# Interface mutations in a nanobody against a DUF2237 protein

The target is a DUF2237 domain-containing protein from Dothideomycetes.

Target sequence: MSKSLNVLKQPLALHSTSPMTGYLRTGYCEVPASDFGNHSIAAEVTEEFLDFSARQGNDLRPIPGMKGGCKWCLCASRWLEAFQAKDREPAGEKIVPKVWLGATNEKALGKVRLEDLRGFAVDGDKQ

Starting nanobody, numbered sequentially along the chain: QVQLVESGGGLAKPGGSLRLSCVATGTLSRIHAMGWYRQAPGKDRELVAEIFRGGLTVYADSVKGRFTISRDDAKNAVYLQMSDLKSEDTAVYYCNIEDSIGGSGEDDKTAYWGQGTRVTVSS

All structures and outcomes here are computed rather than measured, and real binding may differ.

## The CDR1 and CDR3 loops

The first mutant, S100R, alters a CDR3 serine that lightly touches target G57 and R78. Predicted affinity is far lower than for the starting design. The mutant has no reliable modelled position on the target. A long, positive side chain beside target R78 probably brings both crowding and repulsion.

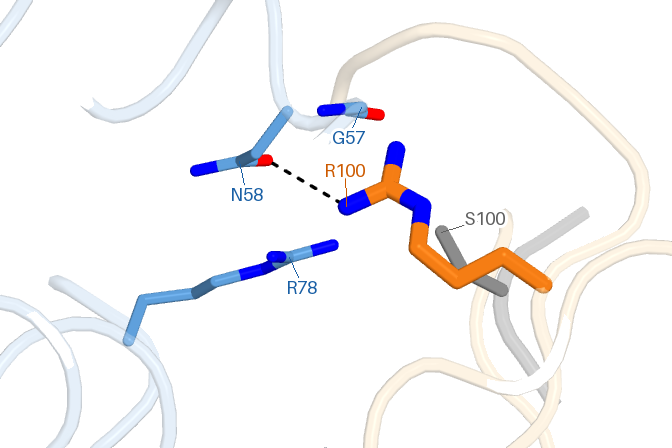
S100R is shown with target G57, N58 and R78, with the old side chain in gray, the new one in orange and target residues in blue. Throughout, dashed lines are the polar contacts of just the one model drawn; some don't hold up in repeat predictions, and the text doesn't count them.

R30N replaces a CDR1 arginine that only grazes target G57. The mutation is predicted to be neutral, and the starting design is retained. Binder N30 makes no stable contact, while framework Y37 gains packing against target K111. The arginine appears to contribute little in this design.

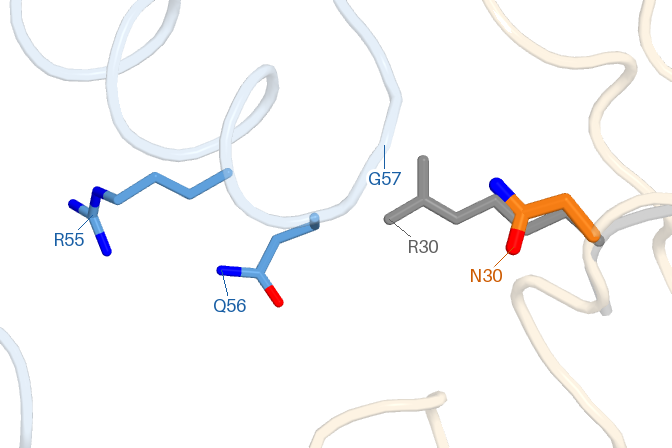
R30N is shown beside target R55, Q56 and G57.

E98H/G105M/D107L changes three CDR3 residues. Binder E98 hydrogen-bonds to target S77 and forms a salt bridge with K111, and binder G105 brushes the target loop at D59, L60, P62 and I63. Binder D107 pairs with target R78, packs against N58 and makes a backbone hydrogen bond to H39. The combination is computed to be strongly unfavorable, and no dependable complex emerges. Removing two acidic partners of basic target residues is a likely cause, although the mutations cannot be judged separately.

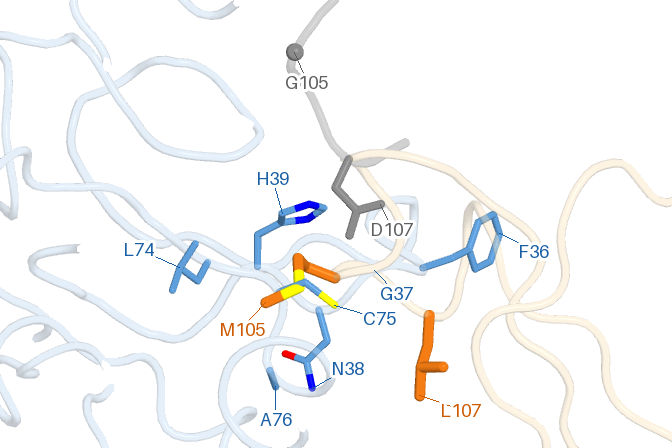
G105M and D107L are overlaid on the earlier design's pose, near target F36, G37, H39 and C75.

R30Y/A111F puts aromatic rings at two peripheral positions, where CDR1 R30 grazes target G57 and CDR3 A111 grazes target F36. This mutant comes out far behind in the prediction and cannot be placed with confidence. Either ring may be too bulky for its site. Since R30N is tolerated, loss of the arginine alone is an unlikely explanation.

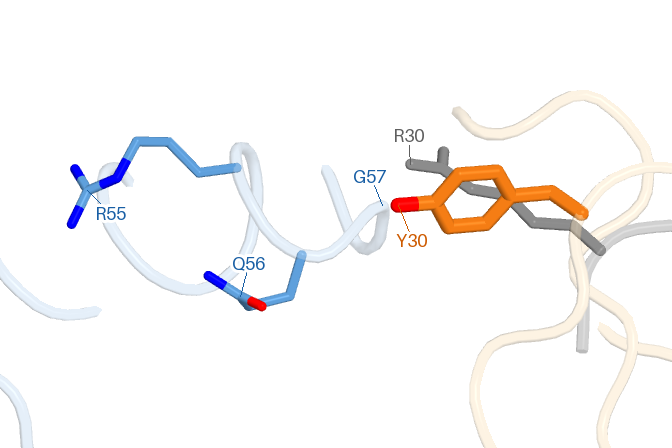
R30Y is shown with target R55, Q56 and G57.

## CDR2 and the target helices

L56I changes the branching of a CDR2 side chain that rests against target A85 and R88. Predicted affinity is higher, and this mutant becomes the best design so far. Binder I56 keeps the contact with target A85 and packs against target F52 and Q84 in place of R88. As both side chains are hydrophobic and equal in size, the gain probably reflects a better fit of shape to this helical surface.

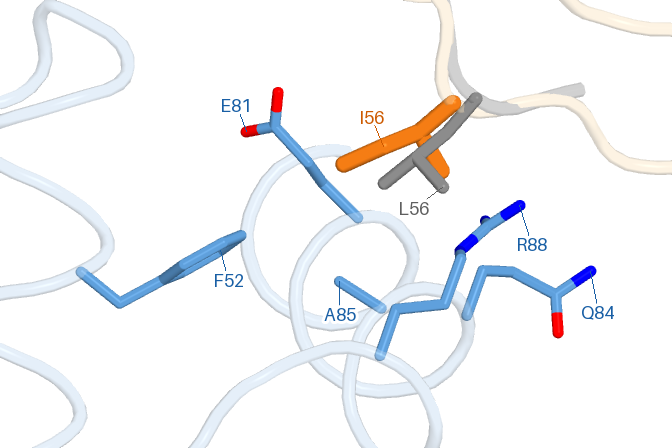
L56I is shown among target F52, E81, Q84, A85 and R88.

E50R/R53Q/G105P is made on the L56I design. In CDR2, E50 forms a salt bridge with target K111, and R53 lightly touches target Q56 and E81. Binder G105 skims target D59, L60 and I63. The set is predicted to be highly deleterious, with no credible binding arrangement. An arginine facing target K111 would turn attraction into repulsion, and proline may also restrict the CDR3 backbone.

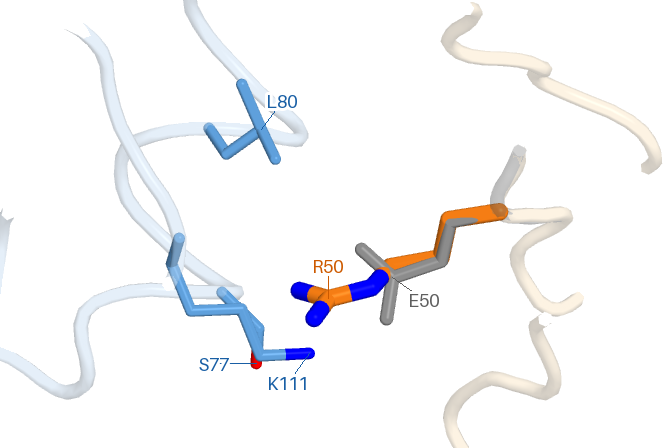
E50R is overlaid on the earlier design's pose, with target S77, L80 and K111.

V58H/G105I/K109S alters the same loosely contacting glycine and two more engaged residues. CDR2 V58 packs against target L80 and Q84. CDR3 K109 lies against target G37 and C75 and hydrogen-bonds to S77, close to the like charge of R78. Predicted affinity is much lower than for the L56I design.

Binder H58 retains the packing and adds a hydrogen bond to target Q84, but I105 has no stable contact and S109 only grazes target F36 and G37. Binder H32 also loses its packing and hydrogen bond with target E81, and exchanges packing on S77 for a hydrogen bond. Reduced packing across several sites may outweigh the new bonds.

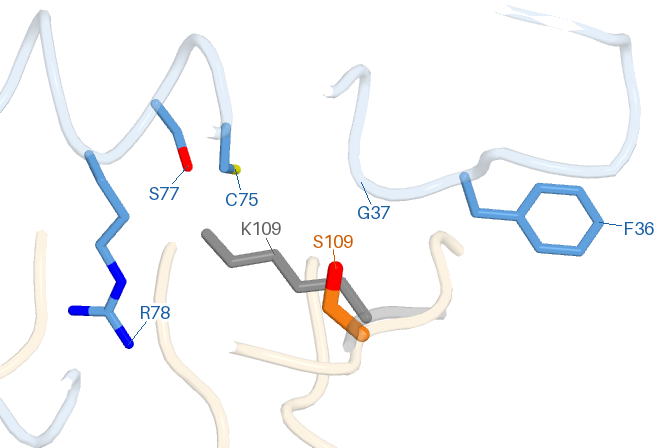
K109S is shown with target F36, G37, C75, S77 and R78.

## Around target K111

E50K alone reverses the charge of the CDR2 glutamate that pairs with target K111. The mutant falls far behind the best design so far in the prediction, and its placement is unreliable. This single change supports the inference that a positive residue here repels target K111, which could also account for the mutant containing E50R.

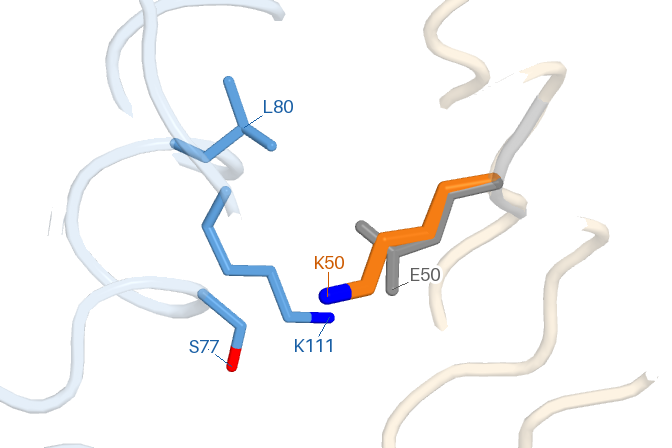
E50K is overlaid on the earlier design's pose, beside target S77, L80 and K111.

E98K makes the same substitution in CDR3, at the glutamate that bonds to target S77 and K111. It is computed to be very unfavorable, and no well-defined complex results. Target K111 seems to favor acidic partners from both loops, since reversing either charge is enough to disrupt the modelled interface.

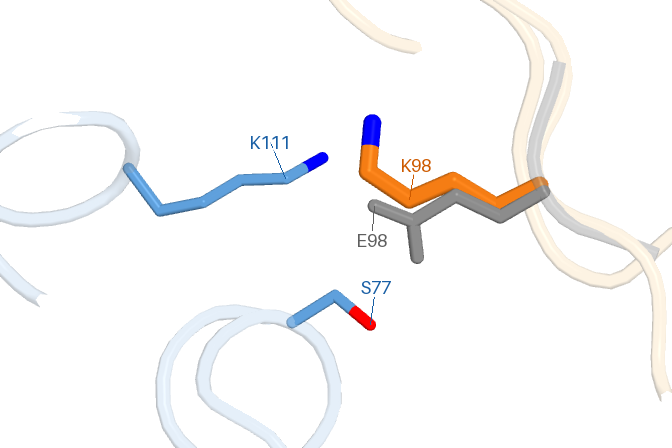
E98K is overlaid on the earlier design's pose, with target S77 and K111.

## Around target S77, R78 and the neighboring loops

H32Y/G105I/K109H includes the CDR1 histidine that packs against target S77, R78 and E81 and hydrogen-bonds to the latter two. Binder G105 skims the loop at target D59, L60 and I63, while binder K109 contacts target G37, C75 and S77 near R78. Predicted affinity is lower, so the L56I design stays.

Binder Y32 keeps the packing and bonds to target E81 and the S77 backbone, but no longer to R78. Binder I105 touches the loop only lightly, and H109 packs against target G37 and C75 without bonding to S77. The lost bond to R78 may matter, as may the isoleucine shared with an earlier unfavorable mutant, but neither is isolated.

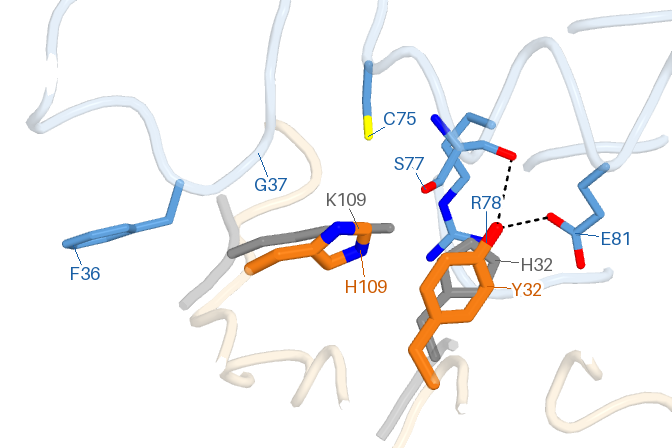
H32Y and K109H are shown with target G37, C75, S77, R78 and E81.

V58M/S104G/K109M changes the valine lying against target L80 and Q84, a CDR3 serine that grazes target P62, and the lysine that contacts target G37, C75 and S77 near R78. The mutant comes out ahead in the prediction, and all three mutations are carried forward with L56I.

Binder M58 keeps the valine's partners, G104 brushes target D59, and M109 makes only light contacts. Binder E50 gains packing on target K111, while H32 trades packing on target S77 for a hydrogen bond and loses its bond to E81. Methionine may fill the space by target L80 better, or relieve repulsion near R78. Removing that positive charge does not guarantee a gain, however, because the mutant containing K109S removes it too.

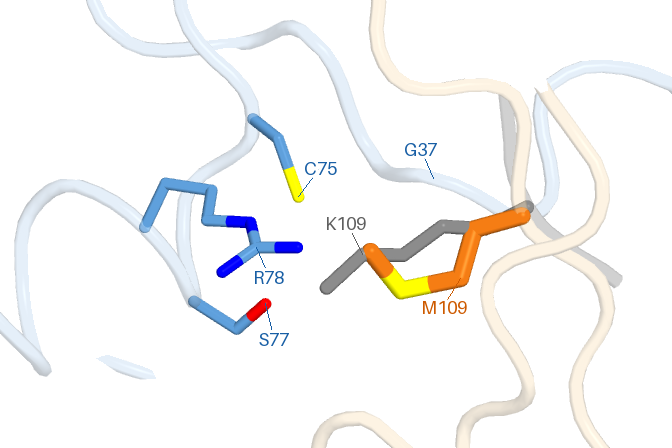
K109M is shown beside target G37, C75, S77 and R78.

E50G/G104W/D107E alters the glutamate paired with target K111, the glycine near target D59, and the aspartate that contacts target H39, N58 and R78. These mutations are together predicted to be strongly deleterious. Binder G50 has no stable contact, and W104 merely grazes target D59 and P62 despite its size. Binder E107 keeps the salt bridge and backbone bond but loses packing on target N58. Binder F52 also stops packing against target S77, and binder T57 loses a backbone bond to target Q84. The missing salt bridge at position 50 plausibly loosens CDR2, though the other changes may contribute.

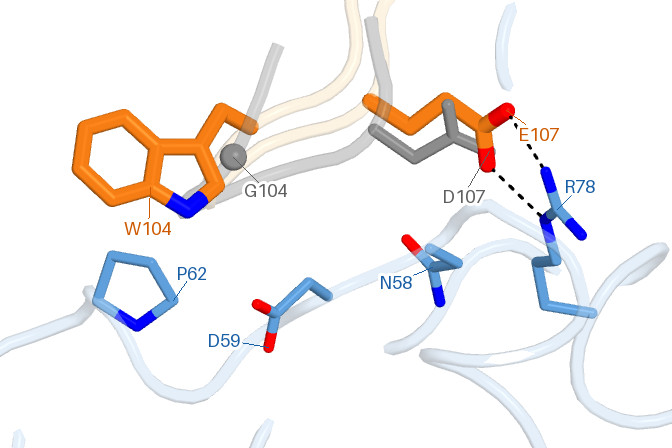
D107E and G104W are shown with target N58, D59, P62 and R78.

H32N/M58I/T110K replaces the histidine now bonded to target S77 and R78, the methionine against target L80 and Q84, and a CDR3 threonine that brushes target F36. Predicted affinity drops sharply. With no trustworthy complex, the contacts cannot identify the cause. Asparagine may be too small to reproduce the histidine's packing, and lysine adds positive charge toward a site already rich in basic residues.

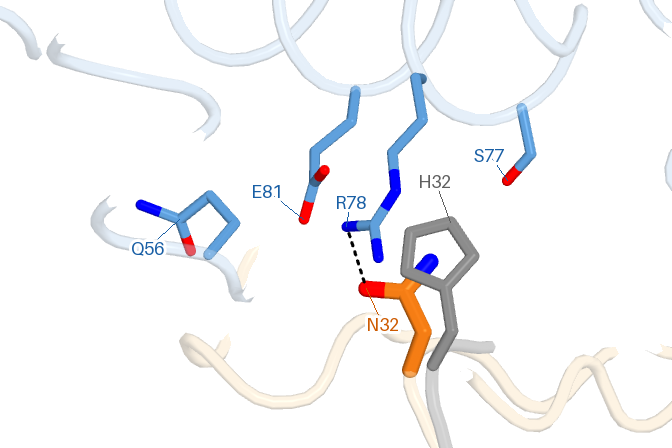
H32N is shown with target Q56, S77, R78 and E81.

## The CDR2 and CDR3 packing surfaces

G55S/G105A gives small side chains to two glycines. CDR2 G55 lightly touches target R88, and CDR3 G105 skims target D59, L60, P62 and I63. The pair is computed to be favorable and joins the best design so far.

Binder A105 now packs against target P62 and I63, whereas S55 still only grazes target R88. Binder G54 gains a backbone hydrogen bond to that arginine, and binder R53 now bonds to target Q56 through its own backbone. A methyl group seems to suit the hydrophobic loop patch, where isoleucine does not achieve such packing. Replacing glycine may also stiffen either binder loop, so neither mutation can take sole credit.

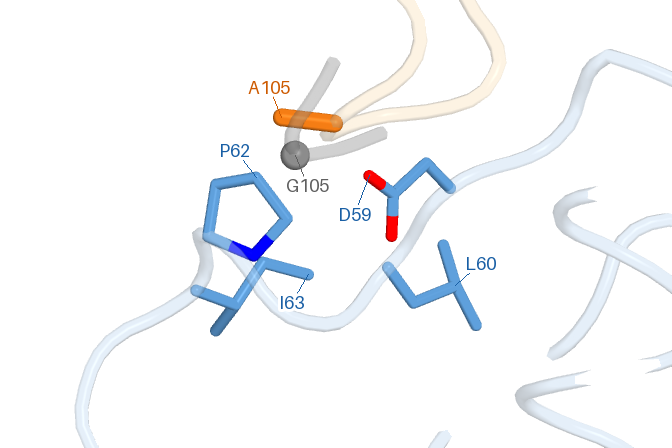
G105A is shown beside target D59, L60, P62 and I63.

I56N/M58V/M109L changes three hydrophobic residues. Binder I56 packs against target F52, Q84 and A85, binder M58 against target L80 and Q84, and binder M109 now against target G37. The mutant comes out far behind in the prediction and has no reliable bound position. A polar asparagine probably suits the patch at target F52 and A85 poorly. Valine at 58 is present in earlier designs and is unlikely to explain the result alone, while leucine at 109 is not tested separately.

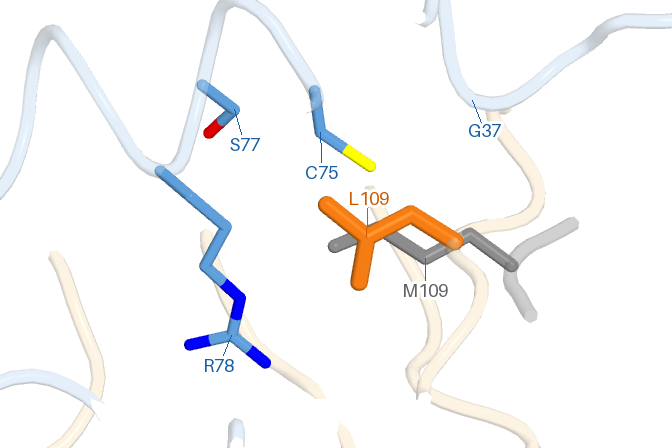
M109L is shown with target G37, C75, S77 and R78.

## The interface as a whole

The best design overall carries G55S/L56I/V58M/S104G/G105A/K109M. It comes out far ahead of the starting nanobody in the prediction, and its interface is modelled with confidence.

Final sequence: QVQLVESGGGLAKPGGSLRLSCVATGTLSRIHAMGWYRQAPGKDRELVAEIFRGSITMYADSVKGRFTISRDDAKNAVYLQMSDLKSEDTAVYYCNIEDSIGGGAEDDMTAYWGQGTRVTVSS

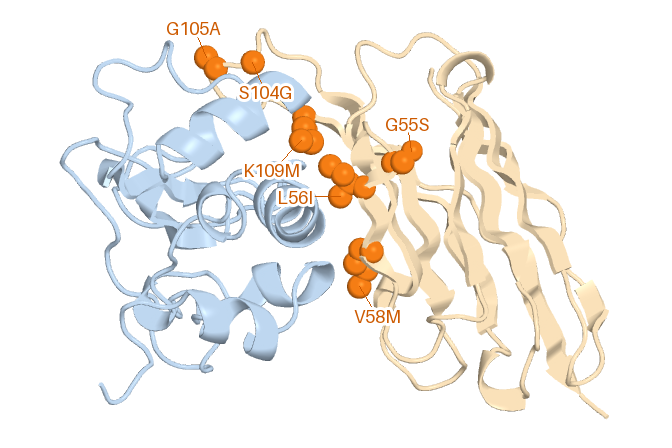
The final complex is shown with the target in pale blue, the binder in pale orange and side chains that differ from the start as orange spheres.

The predictions favor a binder that meets this target's basic residues with acidic ones. Binder E50 and E98, both paired with target K111, have the most direct support. Binder D107 pairs with target R78, although it is changed only in combinations. The salt bridges from binder D61 to target R113 and from binder E106 to target R25 are untested.

Against the target helices, the favored design keeps binder H32 for hydrogen bonds to target S77 and R78, and the aromatic binder F52, never mutated, for packing. It places hydrophobic side chains at binder positions 56 and 58, with isoleucine preferred over leucine at 56. Methionine at 58, a small alanine at 105 against target P62 and I63, and an uncharged methionine at 109 are each favored as part of a combination.

The predictions argue most clearly against positive charge at binder positions 50, 98 and 100, which face target K111 or R78. More tentatively, they disfavor replacing binder H32, making position 56 polar, and adding bulky side chains at peripheral positions such as 104, 105 and 111.